# Minibinder variants against a Pseudomonadota host attachment protein

Target, host attachment protein from Pseudomonadota: MTIIYPHTALIGVADGGGAKFFRNPGQGGSLALQAEGDFQPAHGACNSPAGHRPPGEPSKETQEAAFAKQLANELYRRAHIADFAALVLIADPQTLGQIRPSLHKEVQSRMISEHAKTLIKASIKDIERSLS

Starting minibinder: SPRTEKVALLIDGREIEVELTVEDDGTIREAFATVEKANASIILKLMNAIQALADAKDVIVHLTDKDGETKDYKLSDVDDAEDFDGTITITVLN

Backbone model:
Amino acid sequence: MTIIYPHTALIGVADGGGAKFFRNPGQGGSLALQAEGDFQPAHGACNSPAGHRPPGEPSKETQEAAFAKQLANELYRRAHIADFAALVLIADPQTLGQIRPSLHKEVQSRMISEHAKTLIKASIKDIERSLS
Amino acid sequence: SPRTEKVALLIDGREIEVELTVEDDGTIREAFATVEKANASIILKLMNAIQALADAKDVIVHLTDKDGETKDYKLSDVDDAEDFDGTITITVLN
Repeated sequence: MTIIYPHTALIGVADGGGAKFFRNPGQGGSLALQAEGDFQPAHGACNSPAGHRPPGEPSKETQEAAFAKQLANELYRRAHIADFAALVLIADPQTLGQIRPSLHKEVQSRMISEHAKTLIKASIKDIERSLS
Repeated sequence: SPRTEKVALLIDGREIEVELTVEDDGTIREAFATVEKANASIILKLMNAIQALADAKDVIVHLTDKDGETKDYKLSDVDDAEDFDGTITITVLN
């Protein structure tokens, strides 16, 4: 029996520093993902030289928490304009834990699955396999 | 006349077989599944998936345990559901 997804589903693959979006435009809900684009953190104030973090610069953990909020806000923006009716989110457990508290209710009401996997560098075929 | 279609959904790594009741025009009216140890999160995600598949304004879930006792939840209330073994019926609301 083939696993199906709503045609309106947005598939987001994220880690603490970026996200990639995919769609499944196939008929009957079968997987044939197409990349829709990347979402990158807004460039913050300061990029320090390699091996050093100046005083006052946010820690990596703080930067990842800020990215999680940015991603949650982008998902809210898209939900608000009806860009998707269903959401599948794939990220490592730490990233999911940072994103989940920041998700607006309009986004949570469209969540159909969360997958605790690190797939930000995976091929489309590997992503399809993880969703099959 | 309505028909039954069997599909599978993958929710948090769990494959759930669902029987959809589909009208002649393709409208999904109802979904039925049998689950073991489904927590409120799985039930909510199943409701969300059926709502999206049906393009529905709302859904209500009917949880029937092994004794035949049924508890009903709206999307807003399903977080109150305890871990569940039994049958799940999701009714599409216009």

All structures and binding changes described here are computed predictions, unconfirmed by measurement.

## L10I/D12S

Binder L10, on strand 1, rests against target I3, H115 and L131, while loop residue D12 hydrogen-bonds to target S113 and E114. With both changes, computed binding goes down sharply. No reliable complex emerges, so the cause is unclear, and the starting design stays.

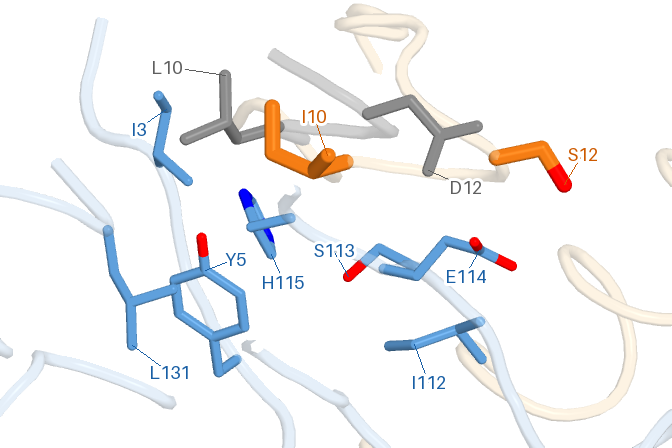
L10I/D12S near target I3, S113, E114, H115 and L131, with old side chains gray, new ones orange and target residues blue. Throughout, dashed lines are the polar contacts of just the one model drawn; the text goes by what most predictions agree on, which may be fewer bonds.

## E15Q/E17N

On binder strand 2, E15 touches target I3 and E17 touches target M1. Predicted binding is stronger, making this the best design so far. Q15 only grazes M1 and I3, and N17 still meets M1. Removing two charges beside nonpolar residues may help, but the contacts offer no clear explanation.

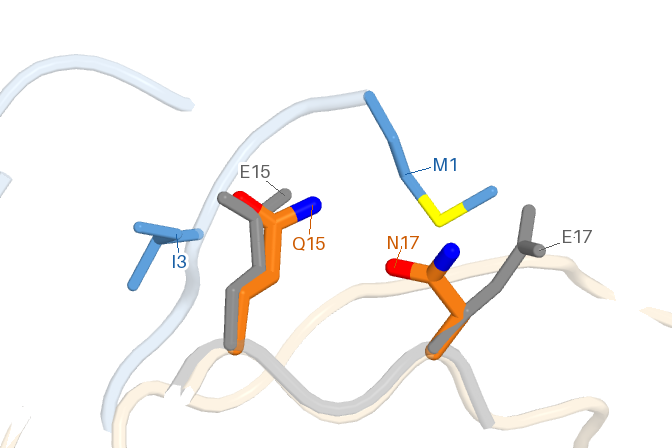
E15Q/E17N beside target M1 and I3.

## V7I/L53K

Binder V7, on strand 1, and L53, on helix 1, both contact target I4, and L53 also reaches P6. The variant comes out far behind in the prediction, lacks a dependable pose and is dropped. A charge in this hydrophobic patch is plausibly costly, though the larger isoleucine could also contribute.

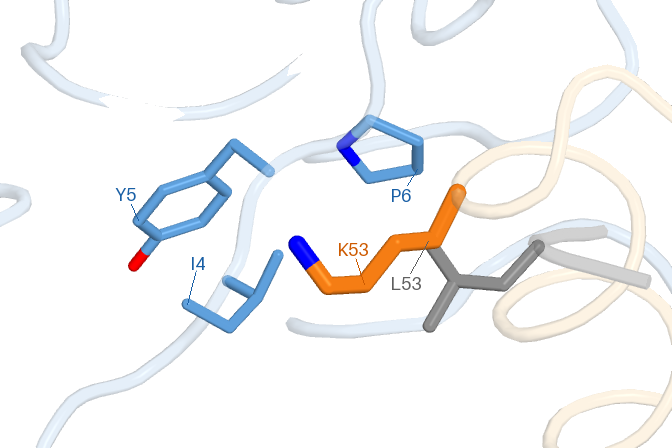
L53K with target I4, Y5 and P6.

## N17E/N48Y

Binder N17 lies against target M1, and N48, on helix 1, hydrogen-bonds to the backbone of target M111. Computed binding goes up, and both changes are kept. The restored E17 still touches M1, while Y48 trades the hydrogen bond for packing against target A85, S109 and R110.

Strand 1 adjusts too: binder L9 gains target P6, and binder I11 gains target I112. Binder L10 leaves target H115 and L131 and now packs against S113 instead of hydrogen-bonding to it. The broad aromatic ring is a likely contributor, although it is not tested alone.

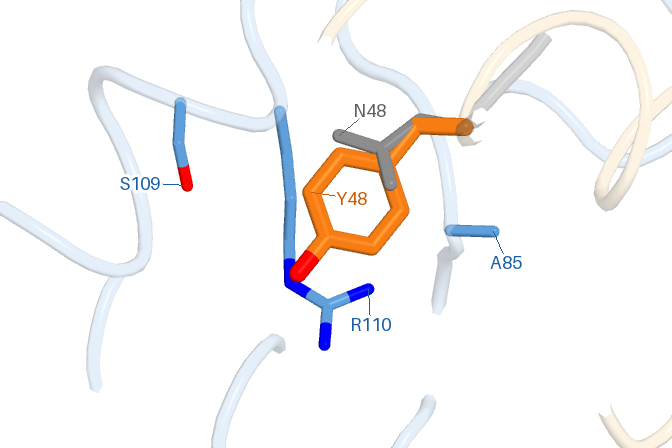
N48Y with target A85, S109 and R110, the old binder superimposed on the new pose.

## L10Q/L53R

Binder L10 now contacts target I3 and S113, and L53 covers target I4 and P6. Predicted binding is much weaker, and the variant is discarded. No trustworthy pose is obtained, but both changes put polar groups where leucine meets hydrophobic side chains, a likely penalty.

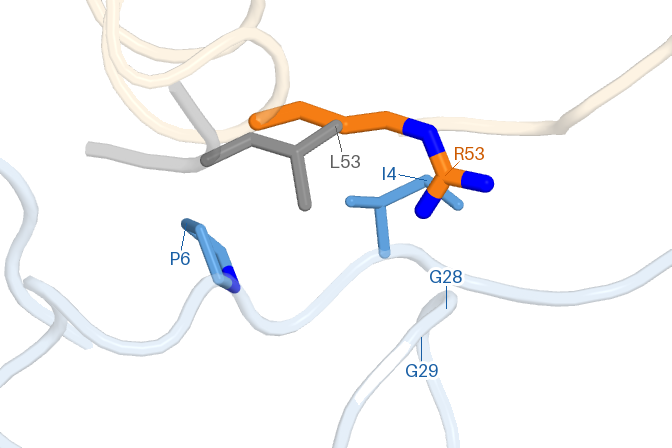
L53R with target I4, P6, G28 and G29.

## Y48A/L53Q

Binder Y48 spans target A85, S109 and R110, with L53 on target I4 and P6. The pair is computed to be strongly unfavorable and is not kept. A48 only brushes the surface the ring covered. Q53 retains its neighbors and adds a hydrogen bond to the target H7 backbone, which apparently cannot offset the lost nonpolar packing. Binder K6, L10 and K45 also lose contacts.

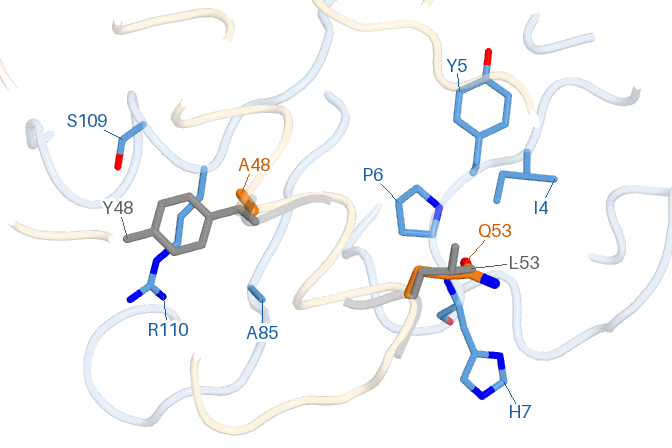
Y48A/L53Q with target I4, P6, H7, A85, S109 and R110.

## K6Y/V7I

On strand 1, binder K6 meets target M1 and V7 meets target I4. These changes are predicted to diminish binding greatly, so neither is adopted. Y6 finds no lasting partner, I7 stays on I4, and binder L9 loses target P6. Both variants containing V7I fare badly, hinting at limited room, though each carries a second change.

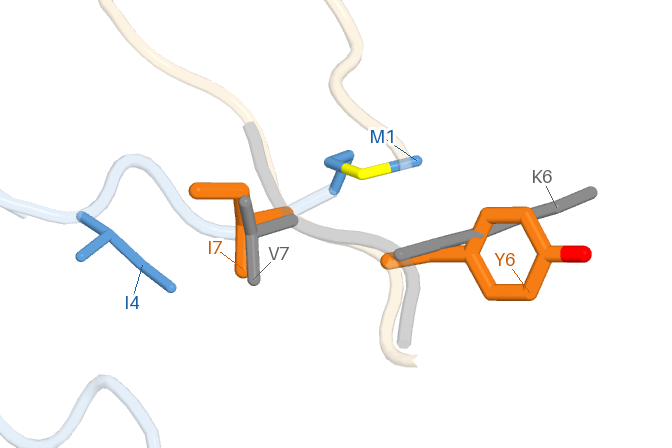
K6Y/V7I beside target M1 and I4.

## Q15L/Y48H

Binder Q15 touches target I3, and Y48 lies across target A85, S109 and R110. Computed binding is essentially unchanged, and the best design so far stands. L15 keeps I3, while H48 packs against S109 and R110 and hydrogen-bonds to the A85 backbone. Binder K6 and A8 lose contacts with target M1 and I3, respectively. Histidine's ring may substitute for much of tyrosine's.

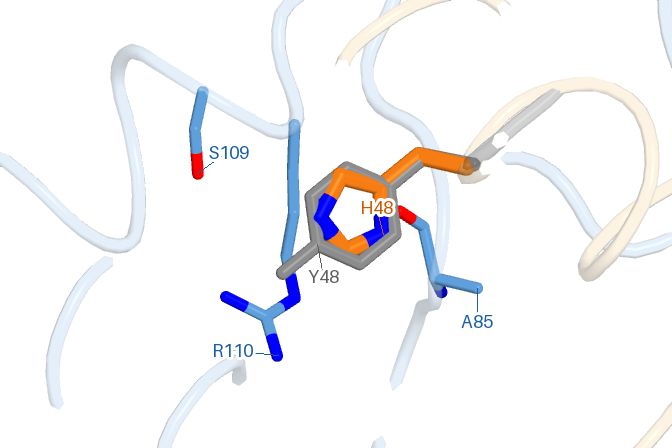
Y48H with target A85, S109 and R110.

## K6E/L44I

Binder K6 contacts target M1, and L44, on helix 1, contacts target S109. The variant comes out about level in the prediction and is not carried forward. E6 still reaches M1, while I44 only skims S109. The M1 contact probably depends more on the side chain's carbon stretch than on its charge.

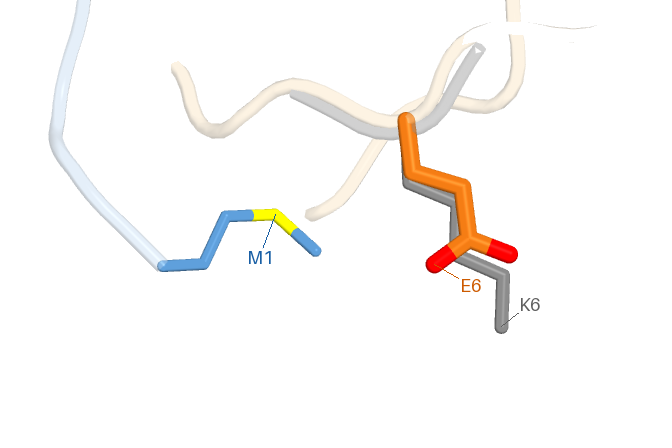
K6E beside target M1.

## L9F/I11Q

Binder L9 sits against target I4 and P6, and I11 against target I112. Computed binding goes down steeply, with no credible pose, and the variant is set aside. Phenylalanine may crowd the interface, or glutamine may be too polar for I112.

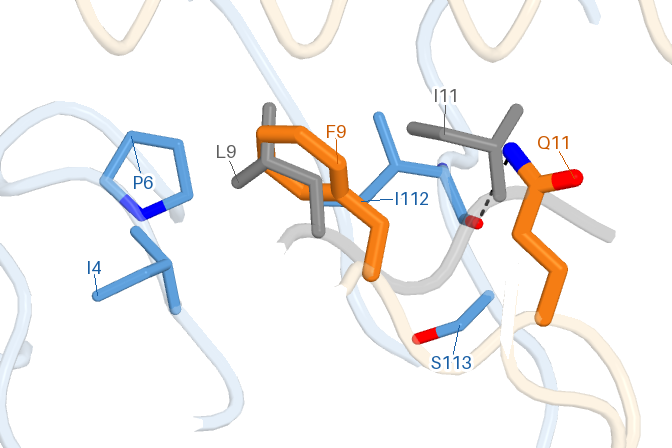
L9F/I11Q with target I4, P6, I112 and S113.

## L44Y/Q51F

Along helix 1, binder L44 touches target S109 and Q51 touches target A85. Predicted binding is far weaker, and neither change is retained. Both rings keep the same partners and binder A52 gains target A85, but binder L9, L10 and K45 lose target P6, S113 and S109, respectively. The added bulk may shift the binder away from its closer fit.

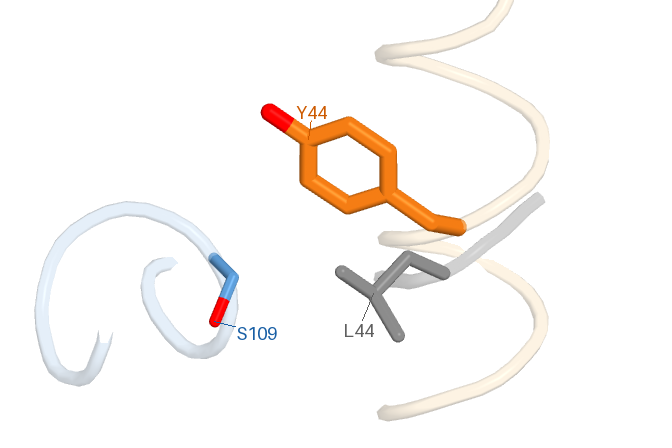
L44Y beside target S109.

## L10A/D79Y

Binder L10 packs against target I3 and S113, whereas D79, on helix 2, has no persistent target contact. The variant falls well behind in the prediction and is dropped. A10 makes only glancing contact with target I3, I112 and S113, and Y79 still engages nothing. Shortening L10 is the likelier cause, although an indirect effect of Y79 remains possible.

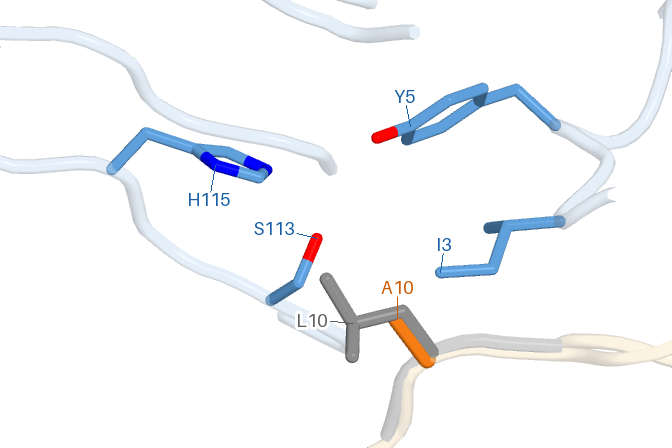
L10A with target I3, Y5, S113 and H115.

## E17K/L53I

Binder E17 rests on target M1, and L53 on target I4 and P6. The combination is computed to be unfavorable and is not adopted. Both new residues keep those partners, and the I53 backbone hydrogen-bonds to target H7, but binder L9 loses target P6. Leucine's shape may matter as well as its hydrophobicity, though the charge reversal could be responsible.

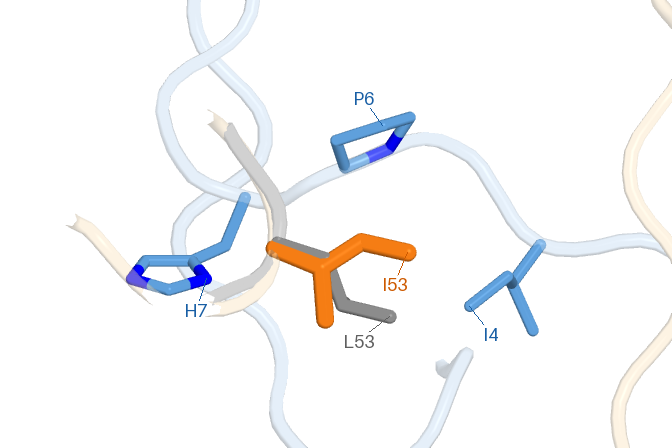
L53I with target I4, P6 and H7.

## A49M/A52L

On helix 1, binder A49 contacts target I112, while A52 touches target P6 and hydrogen-bonds through its backbone to target T8. Computed binding goes down markedly, and both alanines stay. M49 adds target P6, and L52 adds target A85 and A86 but loses the T8 bond. Binder K6 and L9 lose contacts, L10 moves from target S113 to H115 and L131, and D12 gains a hydrogen bond to S113. The larger side chains probably force a different seating.

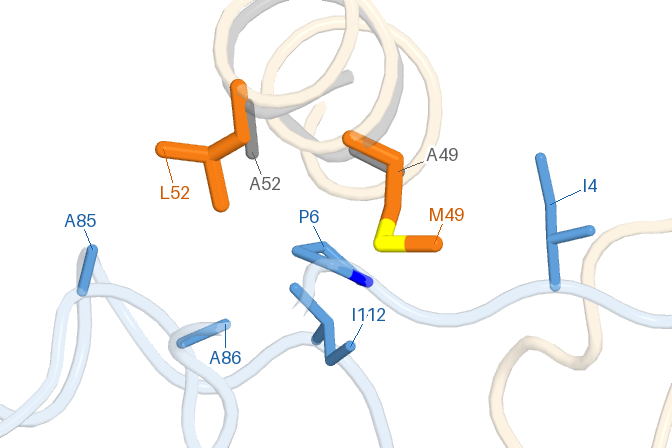
A49M/A52L with target P6, A85, A86 and I112, the old binder overlaid on the new pose.

## Q51I/T70S

Binder Q51 lies against target A85, and T70, on strand 5, makes no steady contact with the target. The changes are predicted to boost binding, and this becomes the best design so far. I51 packs against A85, while S70 remains unengaged. A compact nonpolar side chain plausibly suits alanine's methyl group better than an amide does, though S70 could act indirectly.

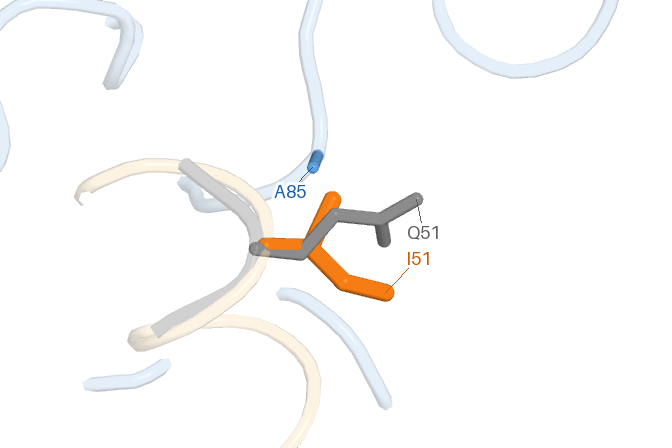
Q51I beside target A85.

## D12N/A49I

Binder D12 forms a backbone-to-backbone hydrogen bond with target I112, which A49 also touches. Predicted binding is substantially weaker, so the variant is discarded. N12 preserves the bond and I49 adds target P6, but binder L9, I11 and Y48 lose target P6, I112 and A85, respectively. As with methionine, extra bulk at position 49 may displace its neighbors.

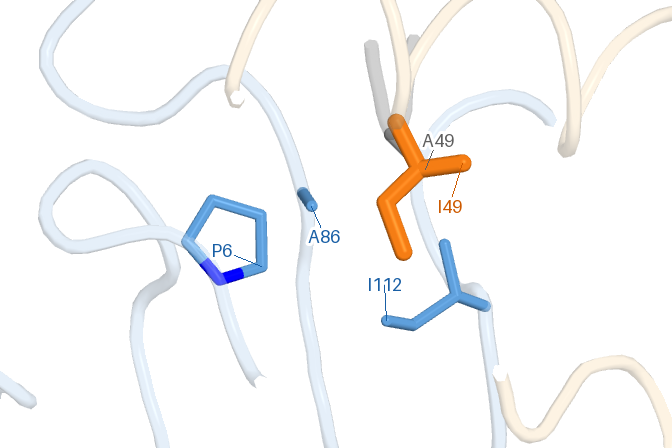
A49I with target P6, A86 and I112.

## I11V/K45M

Binder I11 contacts target I112. K45, on helix 1, packs against target M111 and I112 and hydrogen-bonds to the M111 backbone. The variant comes out behind in the prediction and is not kept. V11 scarcely reaches I112, and M45 retains only I112. Either the shorter side chain or the missing amino group could explain the decline.

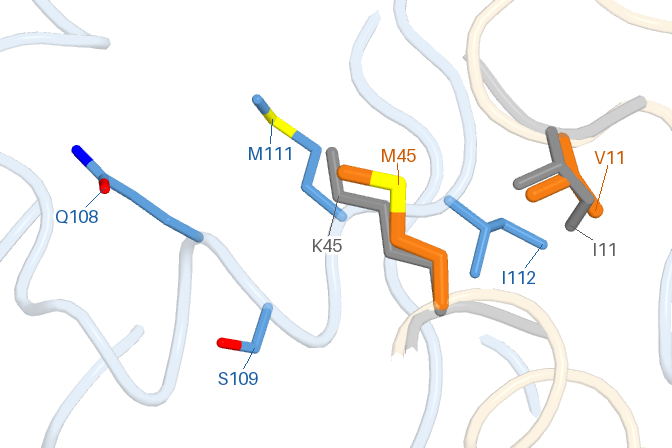
I11V/K45M with target Q108, S109, M111 and I112.

## The best design and what the target favors

The best design overall carries E15Q/N48Y/Q51I/T70S, with position 17 back at glutamate. Its modelled interface is confident, and its predicted binding is much stronger than the starting design's.

Final minibinder: SPRTEKVALLIDGRQIEVELTVEDDGTIREAFATVEKANASIILKLMYAIIALADAKDVIVHLTDKDGESKDYKLSDVDDAEDFDGTITITVLN

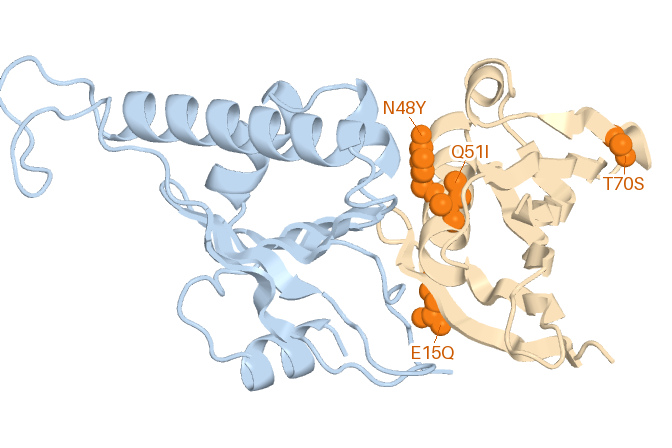
The final complex, with the target pale blue, the binder pale orange and side chains differing from the start as orange spheres.

The predictions favor a binder strand running along the target's N-terminal residues, with backbone hydrogen bonds from binder A8 to target I4 and from binder D12 to target I112. Aliphatic side chains line this strand: binder V7 and L9 on target I4, L10 on target I3, and I11 on target I112.

On the binder helix, they favor leucine at 53 over target I4 and P6, small residues at 49 and 52, and lysine at 45 to reach the target M111 backbone. A ring at 48, tyrosine or possibly histidine, suits target A85, S109 and R110, and isoleucine at 51 suits A85. Binder positions 6 and 15 appear more permissive.

Because every variant pairs two changes, these preferences are inferences. The predictions argue against polar or charged replacements in the hydrophobic patch, shrinking binder positions 10, 11 or 48, and adding bulk at 7, 9, 49 or 52. They also disfavor aromatic rings at 44 and 51 together. A new contact appears to be worth little when it unseats existing ones.